# Mutating a nanobody against an IS110-like transposase

The target is the Transposase IS110-like N-terminal domain-containing protein from Actinomycetes, possibly just one domain of it.

Target sequence: MRLPLGIDVACRASHRATCTDATGEIHFSGRRFTTIPTDLERLWGSLPTTDAVVVIMEPTRNAWVPLAAWFQCHGAKVVLAPPEQSADLRDYYSKHAKNDRLDSRVLARLPLLHPERLRELSD

Starting nanobody, numbered sequentially: QVQLQESGGGLVQAGGSLRLSCAASGSISGIDRMGWYRQAPGKQREFVAISYNEIRLYAGSVKGRFTISRDNAKNTVYLQMNSLEPEDTAVYYCNVFEGDDEYWGQGTQVTVSA

Structure prediction before any mutation:
């Protein structure tokens, strides 16, 4: 099926990416990158496959927008985990975190665990 | 501060069209992103469309039916809604970013009857 790539989008810091297989097993976790083209190309080139990638991110603030566009241009399906539709998940997973963002490991596993909470972007 | 005024909502039959407008006013130094969200009765607010520089993004649920556009001279964003369905019934909110500052409109009601 599709290769999940969960992205914890940061405003003024590096983003974090976690890639899993279809069963939720980690290929890599919490890998840092920025929205610079060479960083994005390096992340993309490090994936086990690029034929069927699904990117999962929260659409909070602005920083997710150029990432969504970049991944779509490269053939990935982009799905959003809207904060309003994931408030209970955020309460559960972020009880110990200093911010309300979902961790990239959680995001990568949402297609397996909570597919009903995801909203696809139009290609 | 930025103030937002939505307009263009109303009652329309399924298959019809509406055009929403959102004009930004007040102390504007440069608007980066303008967009639309919606909230149906009993549901959470959801993303509809965003205009950010040259980027235009749409929710999958409105693919091919809705078009976002901007008039930067008037600091106004539009949402052309075609082929409306009863499931599009919601309050539509204008959402604007200027740098790190986020602004929301008061909302305009769109009702699509069968």
């Amino acid at each position: 099926m599709r290769l999940p790539l969960g992205i914890d989008v940061a405003c003024r810091a590096s983003h974090r990416a976690t890639c899993t297989d279809a069963t939720g097993e980690i290929h890599f976790s919490g890998r840092r990158f920025t929205t610079i083209p060479t960083d994005l190309e390096r992340l993309w080139g490090s994936l086990p496959t690029t034929d069927a990638v699904v990117v999962i991110m929260e659409p909070t603030r602005n920083a997710w927008v150029p990432l969504a566009a970049w991944f779509q241009c490269h053939g990935a399906k982009v799905v959003l985990a809207p904060p309003e539709q994931s408030a209970d998940l955020r309460d559960y997973y972020s009880k110990h975190a200093k911010n309300d963002r979902l961790d990239s490991r959680v995001l990568a596993r949402l297609p397996l665990l909570h597919p009903e909470r995801l909203r696809e972007l139009s290609d | 501060q930025v103030q937002l005024q939505e307009s263009g909502g109303g009652l329309v039959q399924a298959g019809g069209s509406l055009r929403l407008s959102c004009a930004a006013s007040g102390s504007i130094s440069g608007i980066d992103r303008m967009g639309w969200y919606r909230q149906a009765p009993g549901k959470q607010r959801e993303f509809v469309a965003i205009s950010y520089n040259e980027i235009r993004l749409y929710a999958g649920s409105v693919k091919g039916r809705f078009t976002i556009s901007r008039d930067n001279a008037k600091n106004t964003v539009y949402l052309q809604m075609n082929s409306l369905e009863p499931e599009d019934t919601a309050v539509y909110y204008c959402n604007v970013f200027e740098g790190d500052d986020e602004y929301w409109g008061q909302g305009t009601q769109v009702t699509v009857s069968a």

Every structure and outcome here comes from a prediction model, and no binding was measured.

## Design 1: Phe97Ser

Problem: With the starting nanobody as the reference, what does Phe97Ser do in CDR3?

Solution: It is predicted to impair binding. The phenylalanine rests against target Arg61 and Asn62, and with serine the model finds no convincing pose. This arrangement may depend on the ring's broad surface.

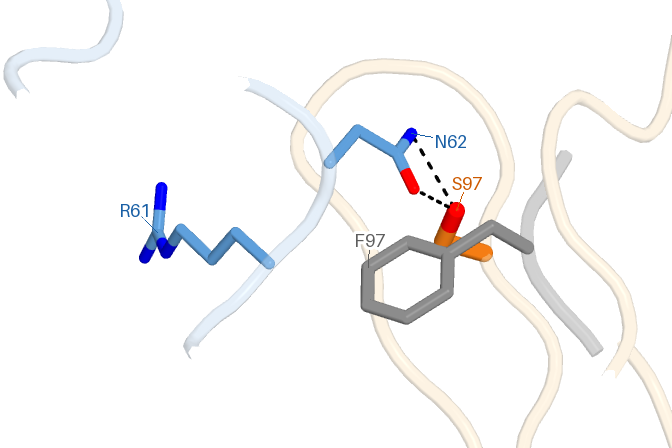
Phe97Ser beside target Arg61 and Asn62, with the old side chain gray, the new one orange and target residues blue. Only one of the repeated predictions is pictured each time, with dashes for its possible hydrogen bonds; the discussion ignores those that don't recur across predictions.

## Design 2: Asp100Thr

Problem: How does Asp100Thr, also in CDR3, compare?

Solution: It scores far below the reference. Asp100 forms salt bridges with target Arg12 and Arg61, and its backbone hydrogen-bonds to Arg61. Neutral threonine cannot pair with those positive charges, which probably explains why no reliable complex emerges.

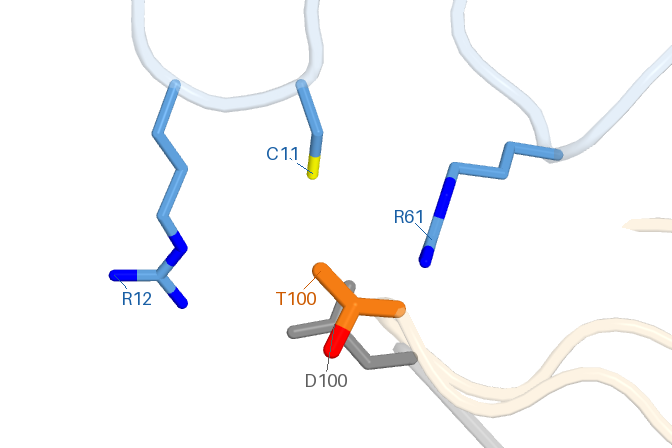
Asp100Thr with target Cys11, Arg12 and Arg61.

## Design 3: Phe97His and Asp100Gly

Problem: What happens when CDR3 takes Phe97His and Asp100Gly together?

Solution: The pair is computed to be strongly unfavorable, and its placement is uncertain. Histidine offers target Arg61 and Asn62 a more polar ring, while glycine removes the acid that paired with target Arg12 and Arg61. Either could be responsible.

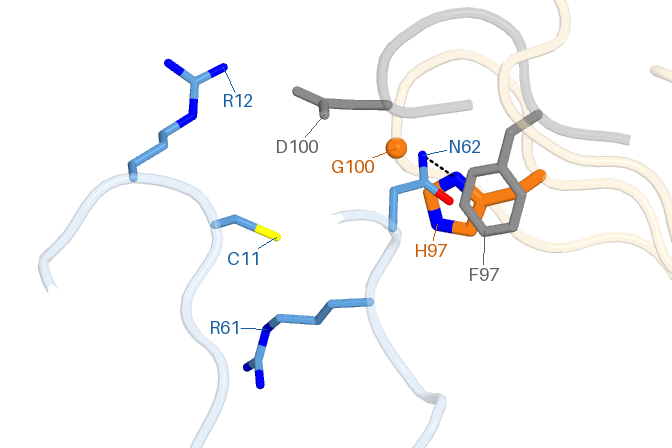
Phe97His and Asp100Gly with target Cys11, Arg12, Arg61 and Asn62.

## Design 4: Tyr52Phe

Problem: Tyr52Phe removes a hydroxyl from CDR2. Does it matter?

Solution: By the model, this design is much less likely to bind. Tyr52 lies against target Val65 and Pro66. Phenylalanine should be able to do the same, so those contacts do not explain why it yields no dependable pose.

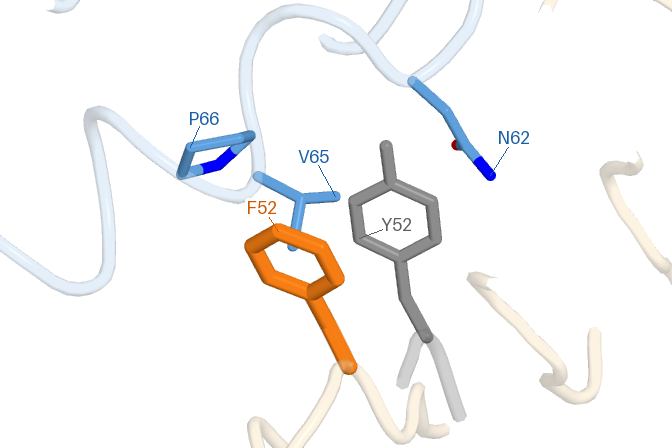
Tyr52Phe with target Asn62, Val65 and Pro66.

## Design 5: Phe97Gln

Problem: How does a flexible amide fare in CDR3, with Phe97Gln?

Solution: It scores below the reference. Glutamine replaces the ring that covered target Arg61 and Asn62, and the model cannot place the nanobody with certainty. As with serine, a polar substitute seems insufficient in the starting background.

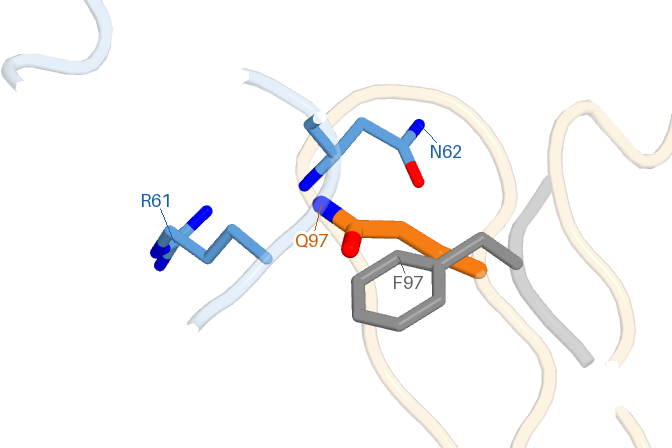
Phe97Gln with target Arg61 and Asn62.

## Design 6: Arg33Glu

Problem: What follows from reversing a charge in CDR1 with Arg33Glu?

Solution: Predicted binding is severely impaired. Arg33 hydrogen-bonds to the backbone of target Arg61, and both touches and hydrogen-bonds to target Asn62. Glutamate gives no trustworthy pose, perhaps because it sets a charged group there that cannot donate hydrogen bonds.

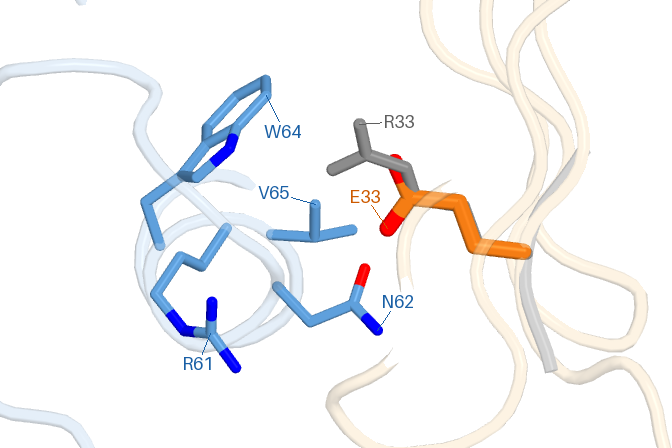
Arg33Glu overlaid on the earlier design's pose, with target Arg61, Asn62, Trp64 and Val65.

## Design 7: Leu57Glu and Asp100Glu

Problem: What is the effect of Leu57Glu in CDR2 combined with Asp100Glu in CDR3?

Solution: The combination falls far below the reference, with no settled pose. Leu57 sits against target Trp64, Val65 and Leu121, a hydrophobic patch where a charge should be costly. Asp100Glu retains the charge that paired with target Arg12 and Arg61. Chemistry points toward position 57, but this design cannot separate the mutations.

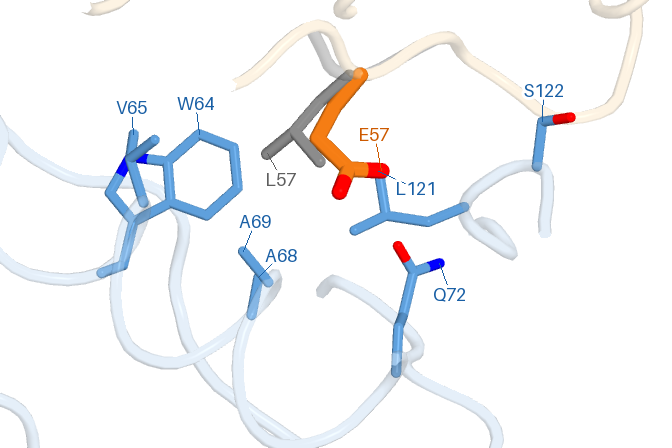
Leu57Glu overlaid on the earlier design's pose, with target residues including Trp64, Val65 and Leu121.

## Design 8: Arg33Gln and Phe97Leu

Problem: How does the nanobody respond to Arg33Gln in CDR1 plus Phe97Leu in CDR3?

Solution: It becomes far less likely to bind, by the model. Both original side chains meet target Arg61 and Asn62, and their smaller replacements leave the complex poorly defined. Altered hydrogen bonding, reduced packing or both may be to blame.

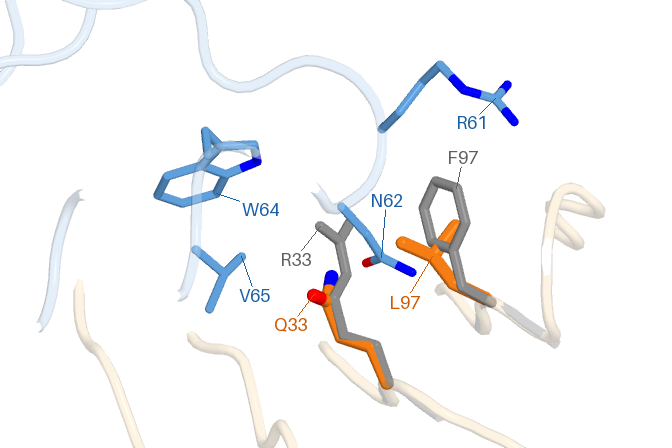
Arg33Gln and Phe97Leu overlaid on the earlier design's pose, with target Arg61, Asn62, Trp64 and Val65.

## Design 9: Tyr58Arg

Problem: What does a positive charge in CDR2, from Tyr58Arg, change?

Solution: It scores about level with the reference, which stays in place. The backbone hydrogen bond to target Ser122 survives, as it needs no particular side chain. Arginine adds packing on Ser122 and a hydrogen bond to the backbone of target Asp123, while nanobody Leu57 loses contact with target Val65. These changes may offset each other.

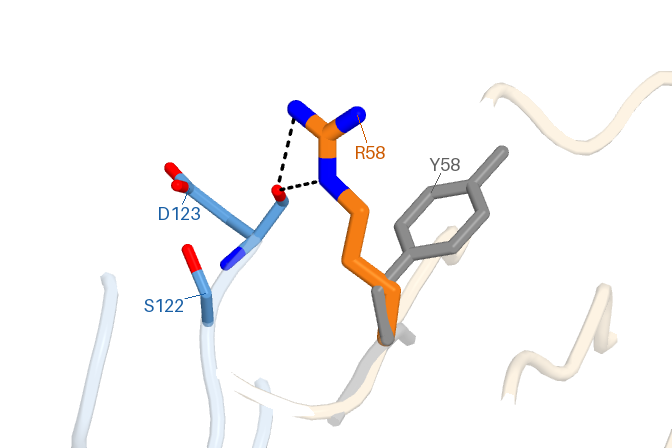
Tyr58Arg with target Ser122 and Asp123.

## Design 10: Arg33Gly

Problem: What if Arg33Gly removes this CDR1 side chain altogether?

Solution: Predicted binding improves, and this design becomes the reference. The hydrogen bonds to target Arg61 and Asn62 disappear, and glycine makes no lasting contact. Instead the pose shifts: nanobody Tyr52, Ile55 and Tyr58 gain packing on target Ala69, Cys73 and Asp123, respectively, while some contacts go, including nanobody Ile50 with target Trp64. Glycine may give the nanobody room to resettle, which glutamate would not.

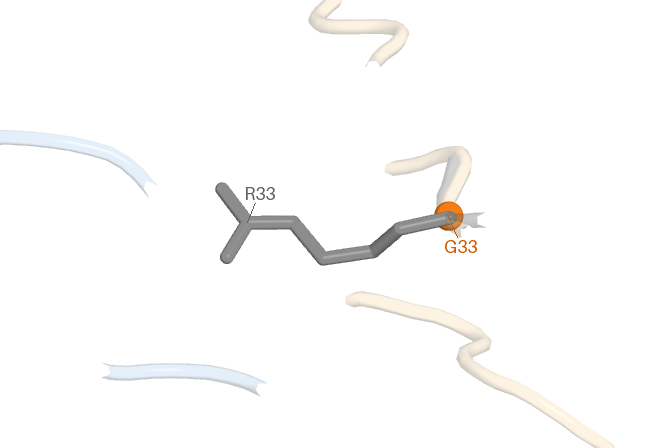
Arg33Gly with the old binder overlaid on the new pose and no target residue close enough to draw.

## Design 11: Asp100Glu

Problem: With Gly33 carried forward, how does Asp100Glu do alone?

Solution: It is computed to be roughly neutral and is not kept. Asp100 now packs and forms a salt bridge with target Arg12. Glutamate loses the packing but keeps the bridge. Set beside the threonine result, this suggests that charge matters more than length.

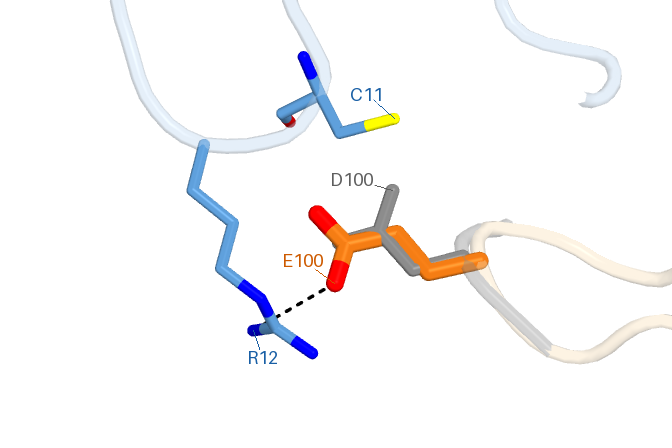
Asp100Glu with target Cys11 and Arg12.

## Design 12: Ile55Leu

Problem: Ile55Leu moves a side-chain branch in CDR2. What is the result?

Solution: The swap is computed to be highly unfavorable. Isoleucine touches target Ala69 and Cys73, whereas leucine keeps only Ala69. Elsewhere, nanobody Tyr37 gains a hydrogen bond to target Trp64, but nanobody Asp100 loses its salt bridge to target Arg12, among other changes. Side-chain shape here may influence the fit of the whole interface.

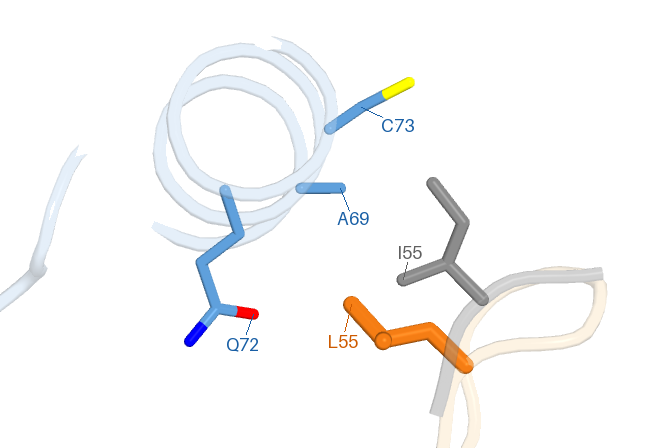
Ile55Leu with target Ala69, Gln72 and Cys73.

## Design 13: Leu57Phe

Problem: How does Leu57Phe, placing a ring in CDR2, compare?

Solution: It scores well below the reference, a large drop. In the current pose Leu57 only grazes target Val65, Ala68, Ala69, Gln72 and Ser122, yet phenylalanine leaves the model unsure where the nanobody sits. A rigid ring may fit this space poorly.

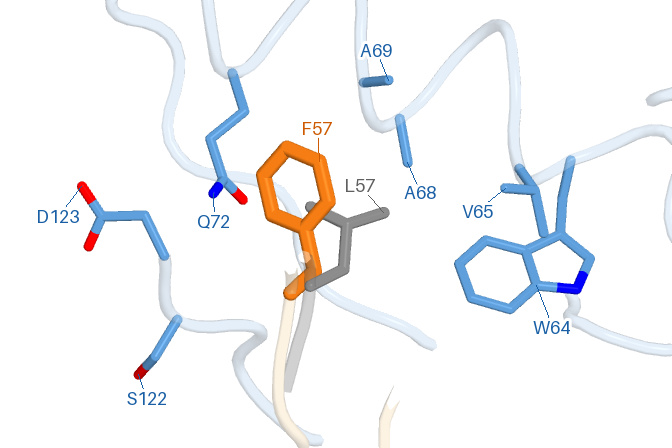
Leu57Phe overlaid on the earlier design's pose, with target residues including Val65, Ala68, Ala69 and Gln72.

## Design 14: Ala59Lys

Problem: What does Ala59Lys do at the end of CDR2?

Solution: The model rates it less likely to bind. Alanine just brushes target Glu120. Lysine ends up near the positive charge of target Arg119, so repulsion is a plausible cause. Nanobody Ile55 also loses contact with target Cys73.

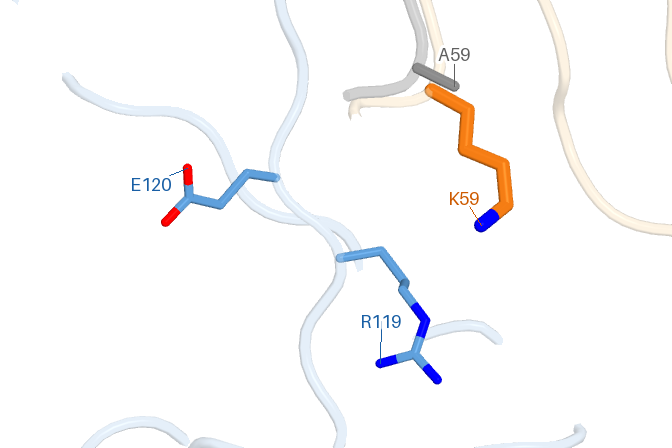
Ala59Lys with target Arg119 and Glu120.

## Design 15: Leu57Gly

Problem: What happens when Leu57Gly takes a side chain out of CDR2?

Solution: It is predicted to impair binding greatly, and no clear pose remains. Leucine's light contacts around target Val65 and Ala68 hardly explain so large an effect. Since phenylalanine also fares badly, leucine may be the right size to fill this space or support its own loop.

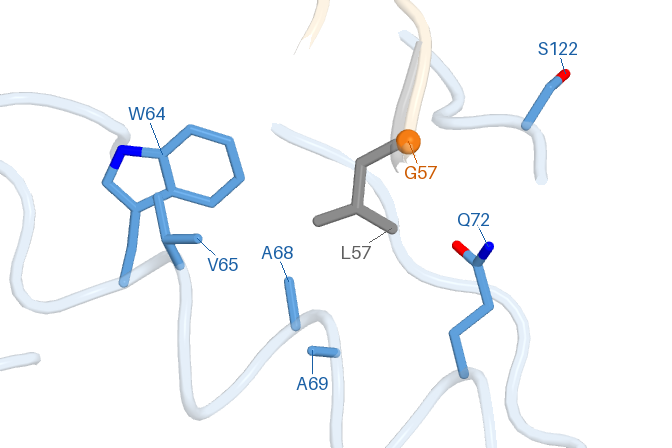
Leu57Gly overlaid on the earlier design's pose, with target residues including Val65, Ala68, Ala69 and Gln72.

## Design 16: Tyr52Ser

Problem: How does a small polar residue fare in CDR2, with Tyr52Ser?

Solution: It scores far above the reference and replaces it. Tyrosine covers target Val65, Pro66 and Ala69, while serine touches only Val65. The pose shifts again. Nanobody Tyr37 hydrogen-bonds to the backbone of target Pro59, nanobody Glu46 forms a salt bridge with target Arg119, and nanobody Ile50 regains target Trp64. Contacts with target Cys73 and Asp123 are lost, as is that of nanobody Phe97 with target Val65.

Removing the ring, which Tyr52Phe retained, may let the framework engage more fully.

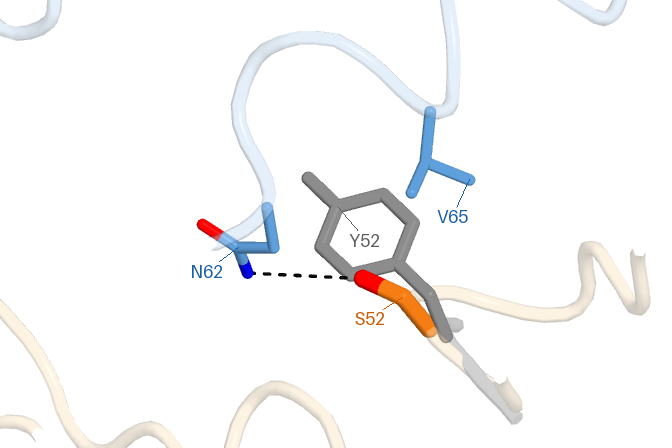
Tyr52Ser with the old binder overlaid on the new pose, beside target Asn62 and Val65.

## Design 17: Tyr58Phe and Phe97Ser

Problem: On top of Gly33 and Ser52, what do Tyr58Phe in CDR2 and Phe97Ser in CDR3 do?

Solution: Together they are computed to be favorable, giving a new reference. Phe58 keeps the backbone hydrogen bond to target Ser122, and Ser97 still touches target Arg61 and Asn62. Nanobody Gln44 gains packing on target Pro82 and Arg117 and a hydrogen bond to the Arg117 backbone, while nanobody Asp100 loses its backbone hydrogen bond to target Arg61.

Neither mutation can be credited alone. Phe97Ser was unfavorable in Design 1, so its effect may depend on the surrounding sequence and pose.

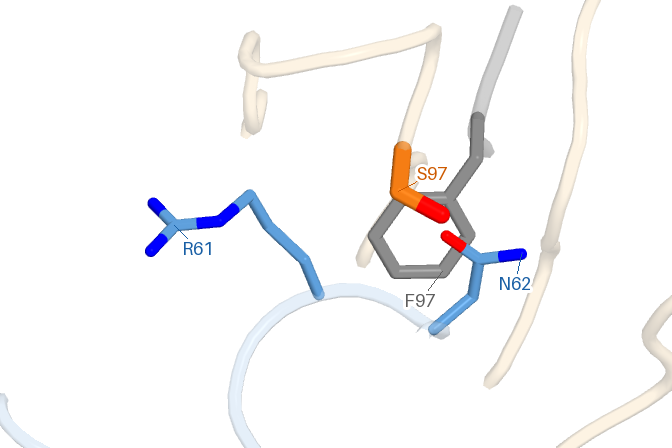
Phe97Ser with target Arg61 and Asn62.

## Design 18: Leu57Trp

Problem: In this new background, what does Leu57Trp do in CDR2?

Solution: By the model, binding becomes much less likely. Leu57 again nestles against target Trp64, Val65 and Leu121, and tryptophan produces no credible pose. It is probably too bulky, consistent with a site that needs a medium-sized aliphatic side chain.

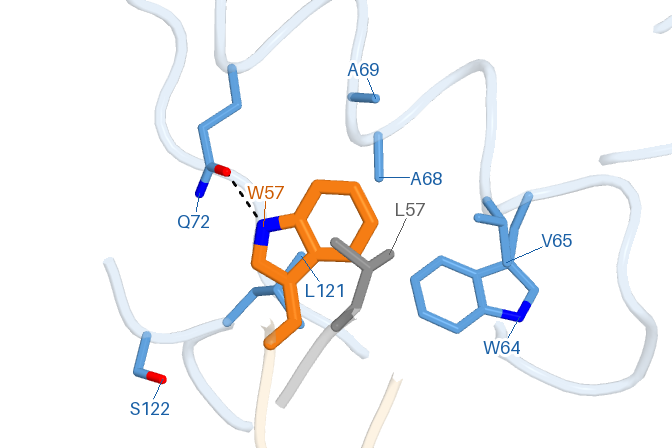
Leu57Trp with target residues including Trp64, Val65 and Leu121.

## Design 19: Asp32Ser

Problem: What comes of removing a CDR1 charge with Asp32Ser?

Solution: Predicted binding is essentially unchanged, so the reference stands. Aspartate scarcely reaches target Asn62, while serine hydrogen-bonds to it. The new bond may do little more than replace one with water.

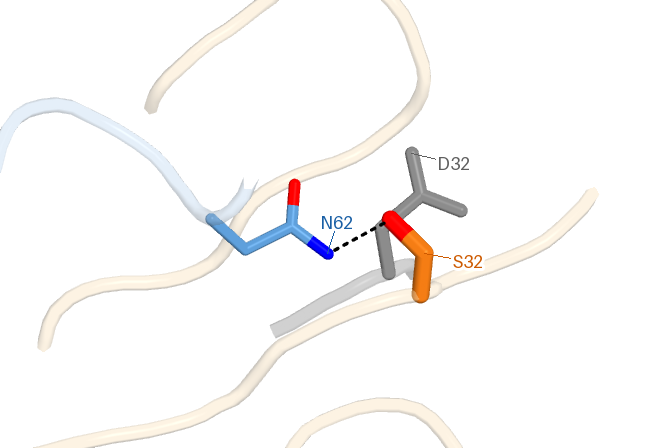
Asp32Ser with target Asn62.

## What this target wants from a binder

The best overall is Design 17, carrying Arg33Gly, Tyr52Ser, Tyr58Phe and Phe97Ser. It scores far above the starting nanobody, with a confidently predicted interface.

Final sequence: QVQLQESGGGLVQAGGSLRLSCAASGSISGIDGMGWYRQAPGKQREFVAISSNEIRLFAGSVKGRFTISRDNAKNTVYLQMNSLEPEDTAVYYCNVSEGDDEYWGQGTQVTVSA

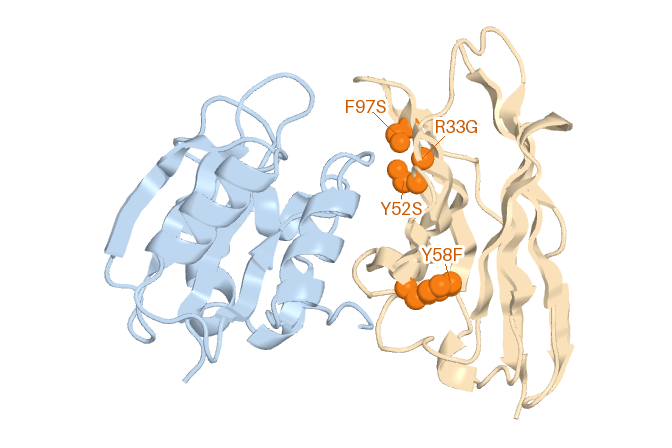
The final complex, with the target pale blue, the binder pale orange and side chains that differ from the start as orange spheres.

The predictions favor a hydrophobic center, with nanobody Phe47, Ile50, Ile55 and Leu57 covering target Trp64, Val65, Pro66, Ala69, Leu80 and Leu121. Shape appears to matter, with isoleucine preferred at 55 and leucine at 57.

Around that center, they favor an acid at nanobody position 100 to meet target Arg12. In the final model, nanobody Glu46 and Lys63 also pair with target Arg119 and Asp123, and nanobody Tyr37, Gln44 and Glu102 hydrogen-bond to the target backbone, though none of these was mutated. Nanobody positions 58 and 60 bond backbone to backbone with target Ser122 and Glu120, and 58 tolerates varied side chains.

Small residues are favored at nanobody positions 33 and 52, where glycine and serine each accompany a shift in pose. Serine at 97 is supported only alongside the other retained mutations.

The predictions argue against glutamate at nanobody position 33, phenylalanine at 52, leucine at 55, aromatic rings or glycine at 57, lysine at 59 and losing the negative charge at 100.